The target is an addiction module antidote protein of the HigA family, from Thalassobaculum. The sequence used may be just one domain of it.

Target sequence: MSLEERPAPAIPLEHLSVSAYRLSKDVHVPKSRITVILRGERAISADTALRFARYVGTSVEFWMDLQARYDLGSAVREKKGDVEGSVTPPVAGH

The site is a largely helical surface where nonpolar side chains lie among charged residues and exposed loop backbone. The binder, a 93-residue minibinder, initially meets it mainly through the first two of its three helices.

Starting binder: SPEERVENRAVEMMGQLLLRIRQLKKEAGVSEKTLVSRVKKFNLELDEKAKEIKKENAGKSEDEISKLISEQFKKSLDEMVKELLEERRKELQ

The predicted pose of the binder on its target:
């Protein structure tokens, strides 16, 4: 059933109705965790990645790939000053 | 409360993203490799637009800024979906 199955036209956003409560219940992830993940304040854990993957029908690796780039960017923004102040790179003669 | 509205908007934005990824993969047959690439691009572009919205609206409440970001999110998500569906349609021709 190869190329004869065509994608449907995009459903307008007003027809996609997902309440915050309904999403949280369907994926079994608290609203507060979803919020902090979207804001970049918390990483997507392996457990949350499993739940998202099941909900949307992707692999877990899909979510872990997205998270790996995000984790690096977040660490640079949040930890750079602290790391530079506490970790001294090797220099010639040290 | 304004804090609950902000939280609900964030959760609803995530829900819309999840449902669109499902639609693109399950109904349109867009590959995961393509989706990873385009969602990464979407996230980066949205981060930049959100920074602009926060700067342009620095005197407004978090609730109002959240609403503006949510509106931009929906617009950008719809554009990404339209582009991916068009690319997929061309692949099937």

All structures and binding effects described here come from computation, not from experiment. Each round makes replacements in the incumbent, the best binder so far, and is compared with it.

## Round 1: V11 and R22

Binder V11 nestles among target A20, L23, K31 and I34, while R22 touches target V56 and hydrogen-bonds to the Y55 backbone. What does V11->K/R22->K do?

The pair is predicted to impair binding, and the model cannot place the variant confidently. A charge in valine's mostly nonpolar pocket is a plausible cause, though R22->K may contribute.

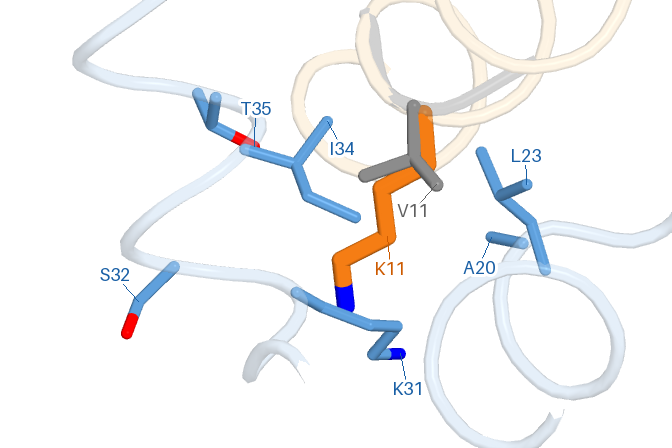
V11->K, overlaid on the earlier pose near target A20, L23, K31 and I34, with the old side chain gray, the new one orange and target residues blue. Only one of the repeated predictions is pictured each time, with dashes for its possible hydrogen bonds; the text counts only contacts that most of the models share.

## Round 2: N8 and R22

Binder N8 rests on target A20 and hydrogen-bonds to K31, and R22 reaches the target's Y55 backbone. How does N8->D/R22->Y fare?

It ranks lower, with no reliable pose. Aspartate cannot donate hydrogen bonds as asparagine does, and tyrosine lacks arginine's flexible reach, so either could be responsible.

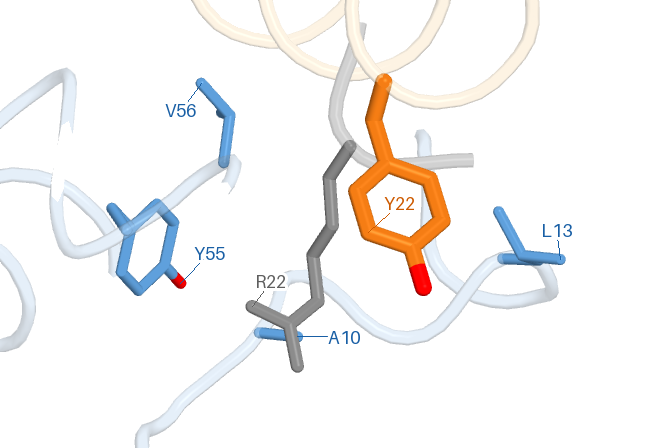
R22->Y with target Y55 and V56.

## Round 3: E7 and K40

Binder E7 lies against target K31 and hydrogen-bonds to the S32 backbone, while K40 touches target L66 and R69. What follows from E7->Y/K40->R?

The combination is predicted to be damaging, and its placement is uncertain. A bulky ring may fit poorly beside K31, or the new arginine may crowd R69.

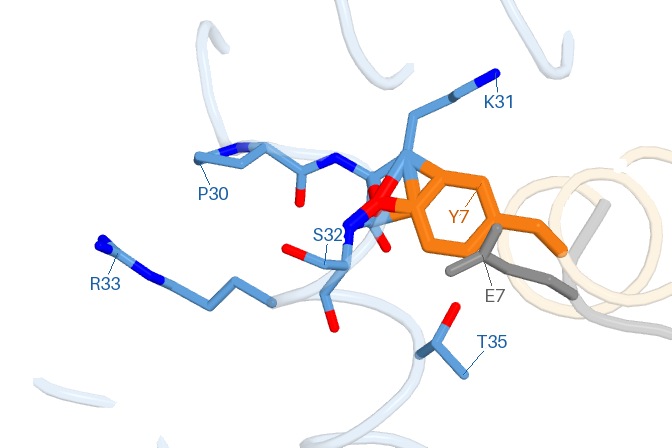
E7->Y with target K31, S32 and T35.

## Round 4: E32

Binder E32 sits against target T58 and F62 and hydrogen-bonds to both the backbone and side chain of S59. What is the effect of E32->Y?

This replacement is predicted to be deleterious and yields no trustworthy pose. A carboxylate can accept hydrogen bonds from neighboring backbone and hydroxyl groups at once, which tyrosine probably cannot reproduce.

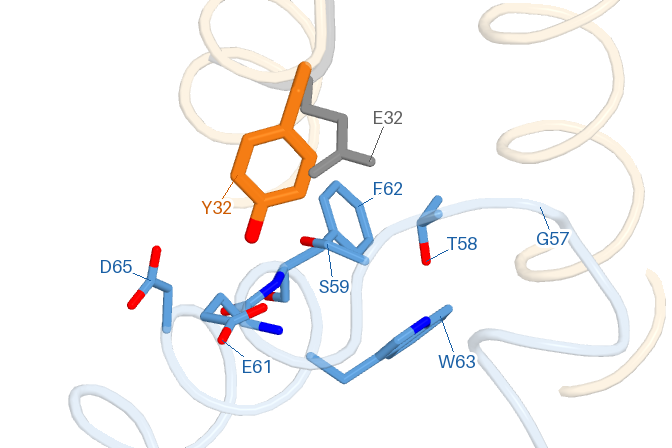
E32->Y, overlaid on the earlier pose near target T58, S59 and F62.

## Round 5: N8 and E32

Binder N8 and E32 hydrogen-bond to target K31 and S59, respectively. How does N8->D/E32->N compare?

It ranks lower, again without a dependable pose. Asparagine may be too short to reach S59, but N8->D also featured in round 2 and could share the blame. The starting design remains the incumbent.

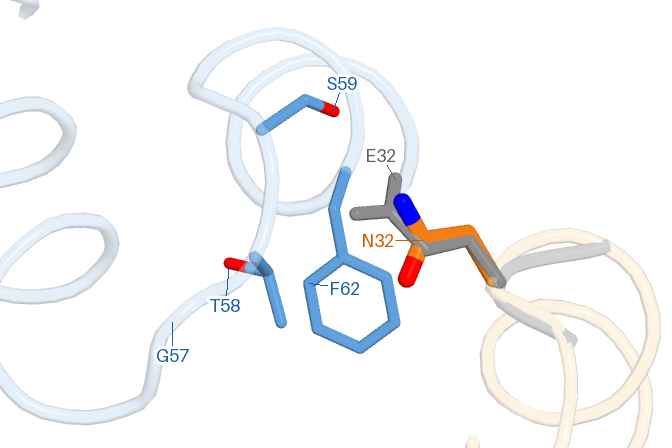
E32->N, overlaid on the earlier pose near target T58, S59 and F62.

## Round 6: L44

Binder L44, in the second helix, has no consistent contact with the target at this stage. What does L44->V change?

It is predicted to be neutral and is not kept. Valine makes no lasting contact either, so there is probably little to lose by shortening the side chain.

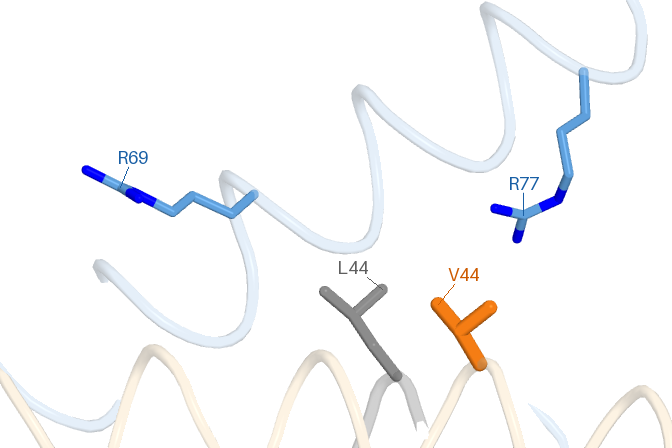
L44->V with target R69 and R77.

## Round 7: D78

Binder D78, in the third helix, only grazes target L13. What comes of D78->L?

It is predicted to improve binding greatly and becomes the incumbent. Leucine merely brushes target L13 and E14, but binder R20 gains hydrogen bonds to the P12 and E14 backbone, and E27 meets target I11. Binder K25 stops packing on G57. Removing a negative charge near nonpolar L13 and acidic E14 may let this target loop settle against the binder.

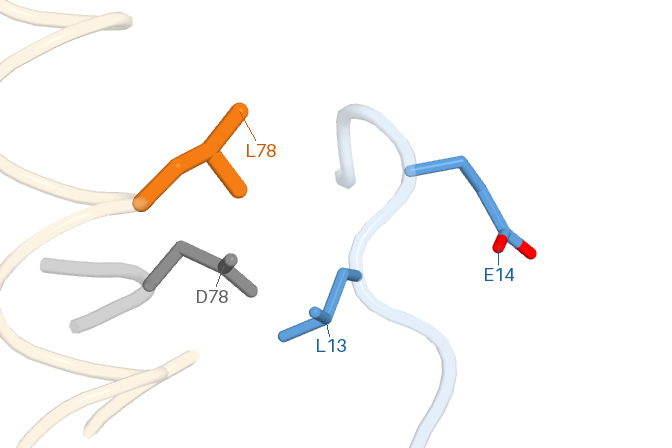
D78->L with target L13 and E14.

## Round 8: K26

Binder K26, late in the first helix, leans on target G57. How does K26->Q fare?

It is predicted to be harmful and is dropped. Glutamine keeps that contact and adds a hydrogen bond to the G57 backbone, and the second helix gains contacts with target Y70 and R77. Yet binder R20, K25 and K74 lose their links to target E14, T58 and H15, respectively. These mixed changes do not clearly explain the result.

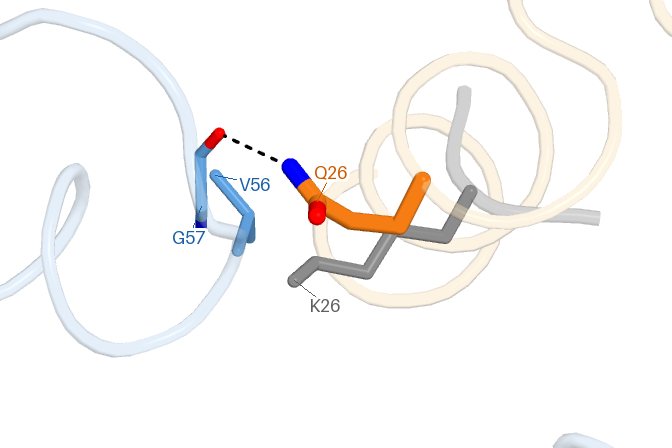
K26->Q with target V56 and G57.

## Round 9: E7

Binder E7 touches target K31 and the S32 backbone. What happens with E7->Q?

The replacement is predicted to be tolerated, with no gain, so glutamate stays. Glutamine still lies along K31 but loses the S32 hydrogen bond. Length may therefore matter more here than charge or that bond.

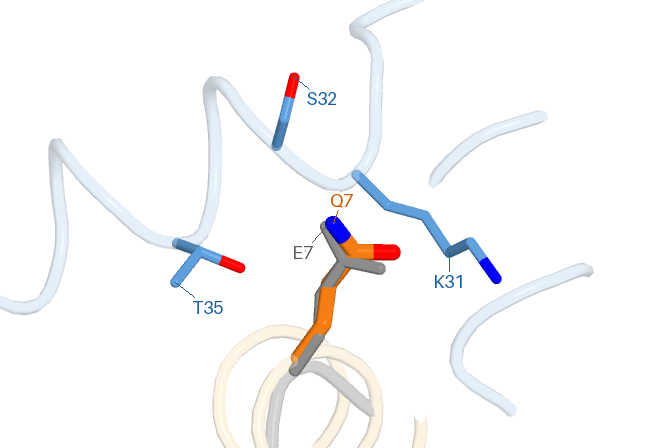
E7->Q with target K31, S32 and T35.

## Round 10: L19 and L85

Binder L19 covers target L16, V18 and Y55, and L85 touches target I11. What does L19->V/L85->W do?

The variant ranks lower. Valine reaches only L16. Tryptophan spreads over target P9, I11 and P12 and hydrogen-bonds to the P9 backbone, while binder Q23 and E27 lose I11. The cost could come from thinner packing at position 19, from tryptophan displacing its neighbors, or both.

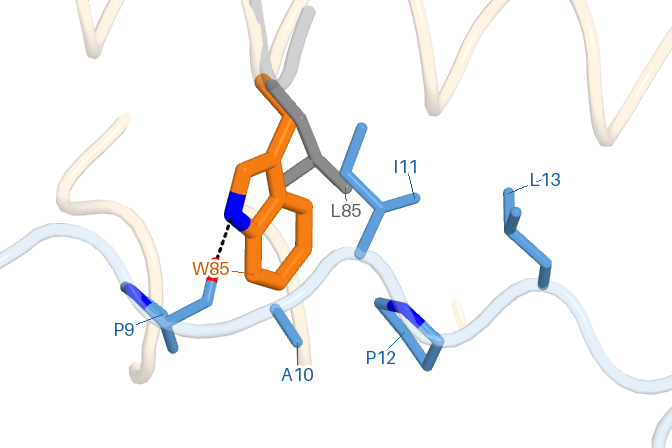
L85->W with target P9, I11 and P12.

## Round 11: L19 and Q93

Binder L19 spans target L16, V18 and Y55, whereas the terminal Q93 just skims target E4. How does L19->A/Q93->K turn out?

It is predicted to impair binding severely. Alanine retains only L16, and lysine finds no stable partner. Binder R20 loses its bond to target E14, and K51 approaches the like-charged target R77. With round 10, this suggests that position 19 needs leucine's reach, although neither round isolates it.

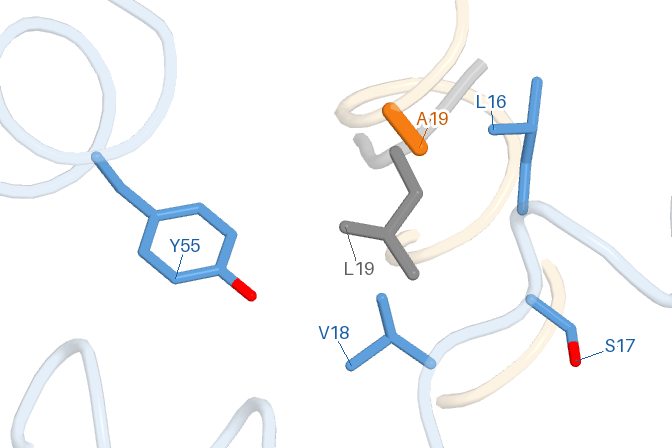
L19->A with target L16, V18 and Y55.

## Round 12: R20

Binder R20 lies on target L16 and hydrogen-bonds to the backbone of P12 and E14. What is the effect of R20->L?

It is predicted to be beneficial, giving a new incumbent. Leucine keeps L16 and gives up the hydrogen bonds. Binder L24 and V81 now meet target I11, as E27 leaves it and R22 loses its bond to Y55. Nonpolar packing against this leucine- and isoleucine-bearing loop seems to outweigh the lost polar contacts.

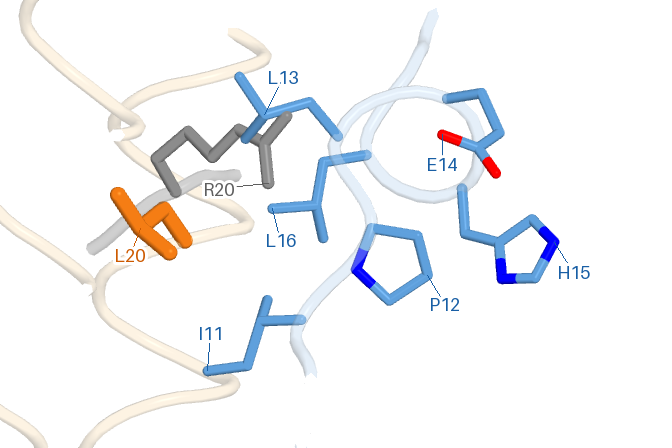
R20->L with target I11, P12, E14 and L16.

## Round 13: E7

Binder E7 still contacts target K31 and S32. What does E7->D bring?

It is predicted to be deleterious. Aspartate shifts to target T35 and forms a salt bridge with R39, while binder A10 and M13 lose target T35 and L38. The shorter side chain may pull the helix out of position, consistent with the tolerance for the longer glutamine.

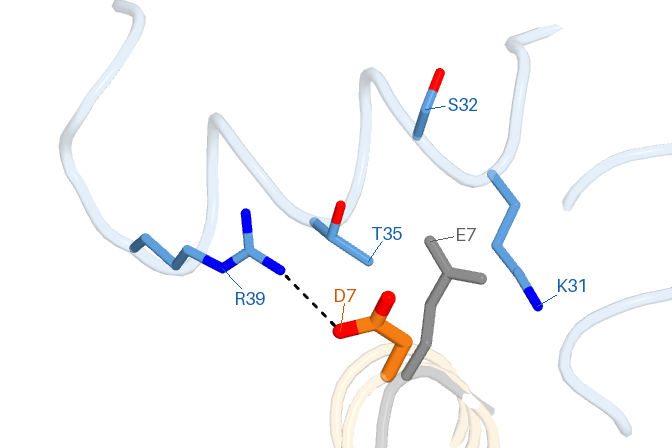
E7->D with target K31, S32, T35 and R39.

## Round 14: R88

Binder R88, late in the third helix, has no regular partner on the target. What does R88->Y do?

It is predicted to be harmless but no better, and is not adopted. Tyrosine touches target L3 and hydrogen-bonds to its backbone. That close to the chain's end, the target may be too mobile for the contact to matter.

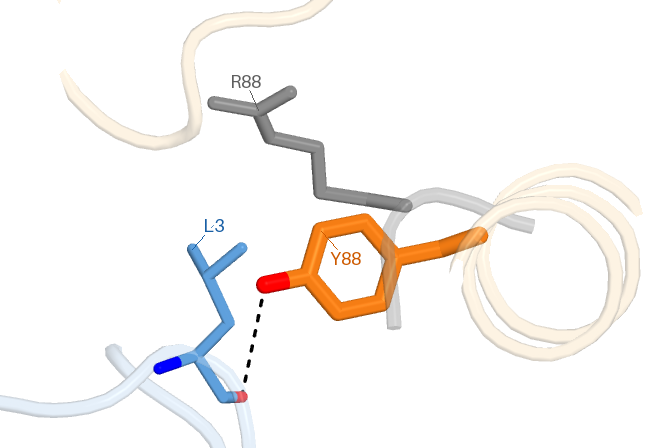
R88->Y with target L3.

## Round 15: V30 and K40

Binder V30 sits in a loop without sustained target contact, and K40 lies against target R69. How does V30->I/K40->A fare?

The pair is predicted to be advantageous, and both are carried forward. Isoleucine stays off the interface, and alanine still touches R69. Binder L20, V36 and L44 gain target L13, D65 and S74, respectively, while M14 loses L23. Removing a positive charge beside R69 may let the second helix settle, but isoleucine could also help by firming the binder's loop.

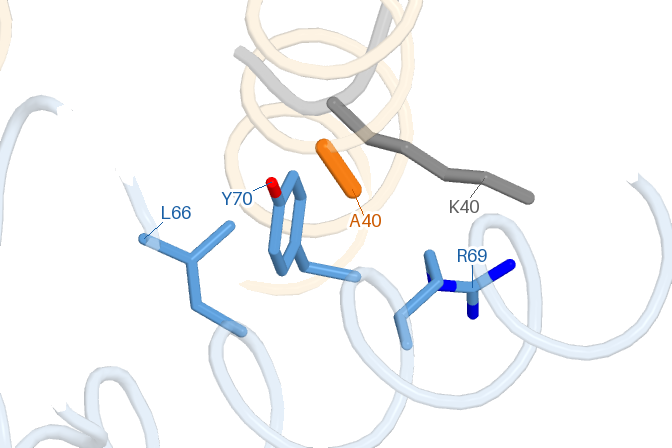
K40->A with target L66, R69 and Y70.

## Round 16: V11 and Q16

Binder V11 fills the pocket of target A20, L23, K31 and I34, while Q16 rests on target L16 and hydrogen-bonds to the L13 and L16 backbone. What follows from V11->A/Q16->E?

The variant ranks lower. Alanine no longer reaches L23 or I34, and glutamate loses the hydrogen bonds, only brushing L16 and V18. Binder L18, L19 and L20 also shed contacts. An underfilled pocket and the loss of glutamine's hydrogen-bond donor are both plausible causes.

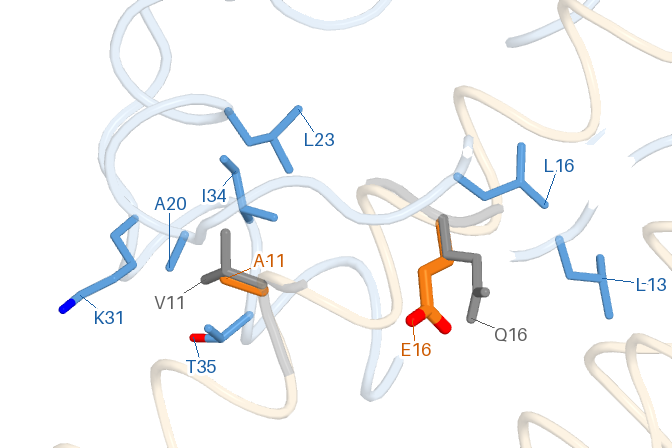
V11->A/Q16->E with target L13, L16, L23 and I34.

## Round 17: L78

Binder L78 now rests against target L13. What does L78->Q change?

It is predicted to be neutral, and leucine stays. Glutamine makes the same contact, which suggests that the gain in round 7 owes more to removing aspartate than to leucine itself.

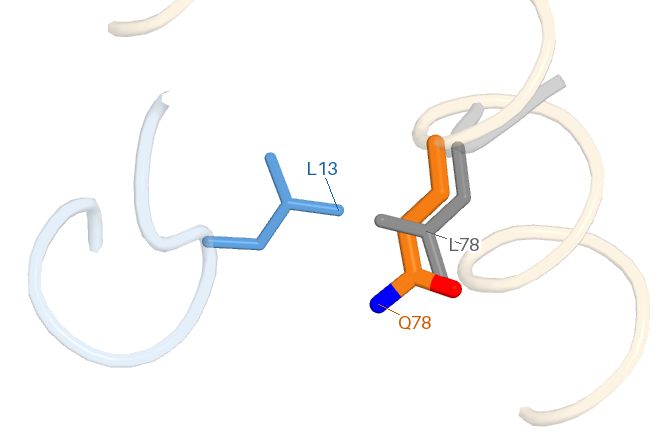
L78->Q with target L13.

## Round 18: V11

Binder V11 remains among target A20, L23, K31 and I34. What does V11->K do on its own?

It is predicted to be severely damaging. Lysine leaves A20, L23 and I34 to lie by S24 and K31. Nearby binder E7, N8 and E12 lose contacts, despite gains further along the helix. A long, charged side chain apparently cannot occupy this pocket, which could also account for round 1.

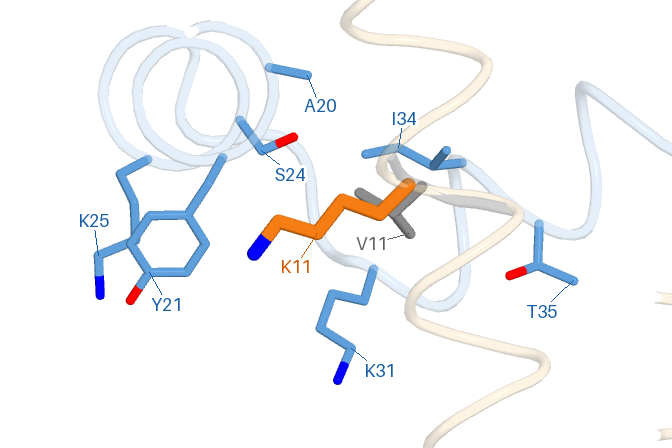
V11->K with target A20, S24, K31 and I34.

## Round 19: Q23 and E27

Binder Q23 touches target I11, and E27 has no persistent contact. How does Q23->K/E27->H compare?

The pair is predicted to be tolerated, without benefit, and is not kept. Lysine touches target I11 and L16, while histidine finds no partner. Binder M14 regains target L23, but Q16 and L20 lose their links to L16 and L13, respectively, so small changes may cancel.

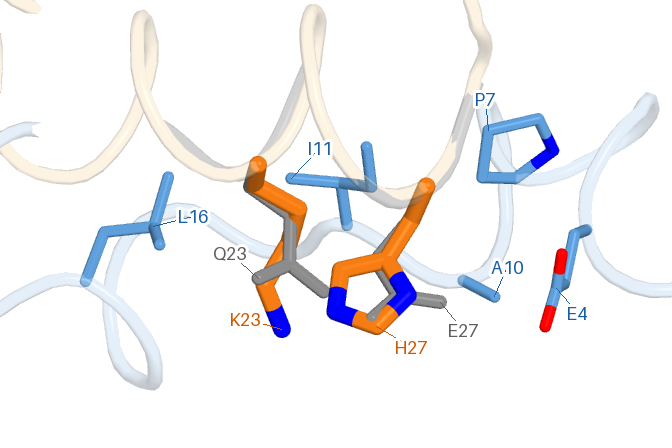
Q23->K/E27->H with target I11 and L16.

## The resulting design

The best design is the incumbent from round 15, carrying R20->L/V30->I/K40->A/D78->L. It ranks far higher than the start, and its interface is predicted with confidence.

Final binder: SPEERVENRAVEMMGQLLLLIRQLKKEAGISEKTLVSRVAKFNLELDEKAKEIKKENAGKSEDEISKLISEQFKKSLLEMVKELLEERRKELQ

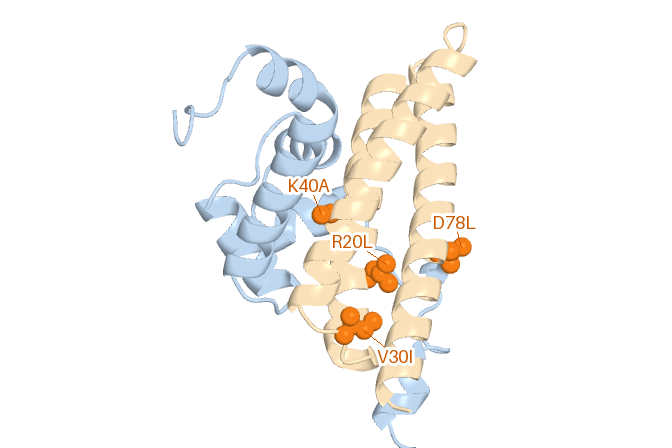
The whole final complex, with the target pale blue, the binder pale orange and side chains that differ from the start as orange spheres.

## What the predictions favor

The binder's first helix carries the nonpolar core of the interface. The predictions favor a compact hydrophobic residue such as valine at position 11, in the pocket by target L23 and I34, and leucine at 20 against target L13 and L16. Leucine at 19 probably matters for reaching target V18 and Y55. Binder M14, L18 and I21 cover target residues including L38, F52 and W63, though none is varied here.

Around this core, the predictions favor glutamate or glutamine at binder position 7 beside target K31, lysine over glutamine at 26, and glutamate at 32 for target S59. Paired replacements tentatively support asparagine at 8, glutamine at 16, and alanine at 40 with isoleucine at 30. At 78, near target L13 and E14, uncharged leucine and glutamine serve about equally.

The main things to avoid are lysine at binder position 11, aspartate at 7 or 78, tyrosine at 32, and probably smaller side chains at 11 and 19. An added hydrogen bond or salt bridge is not enough by itself: the predictions favor close nonpolar packing, with charges kept away from hydrophobic patches and from like charges on the target.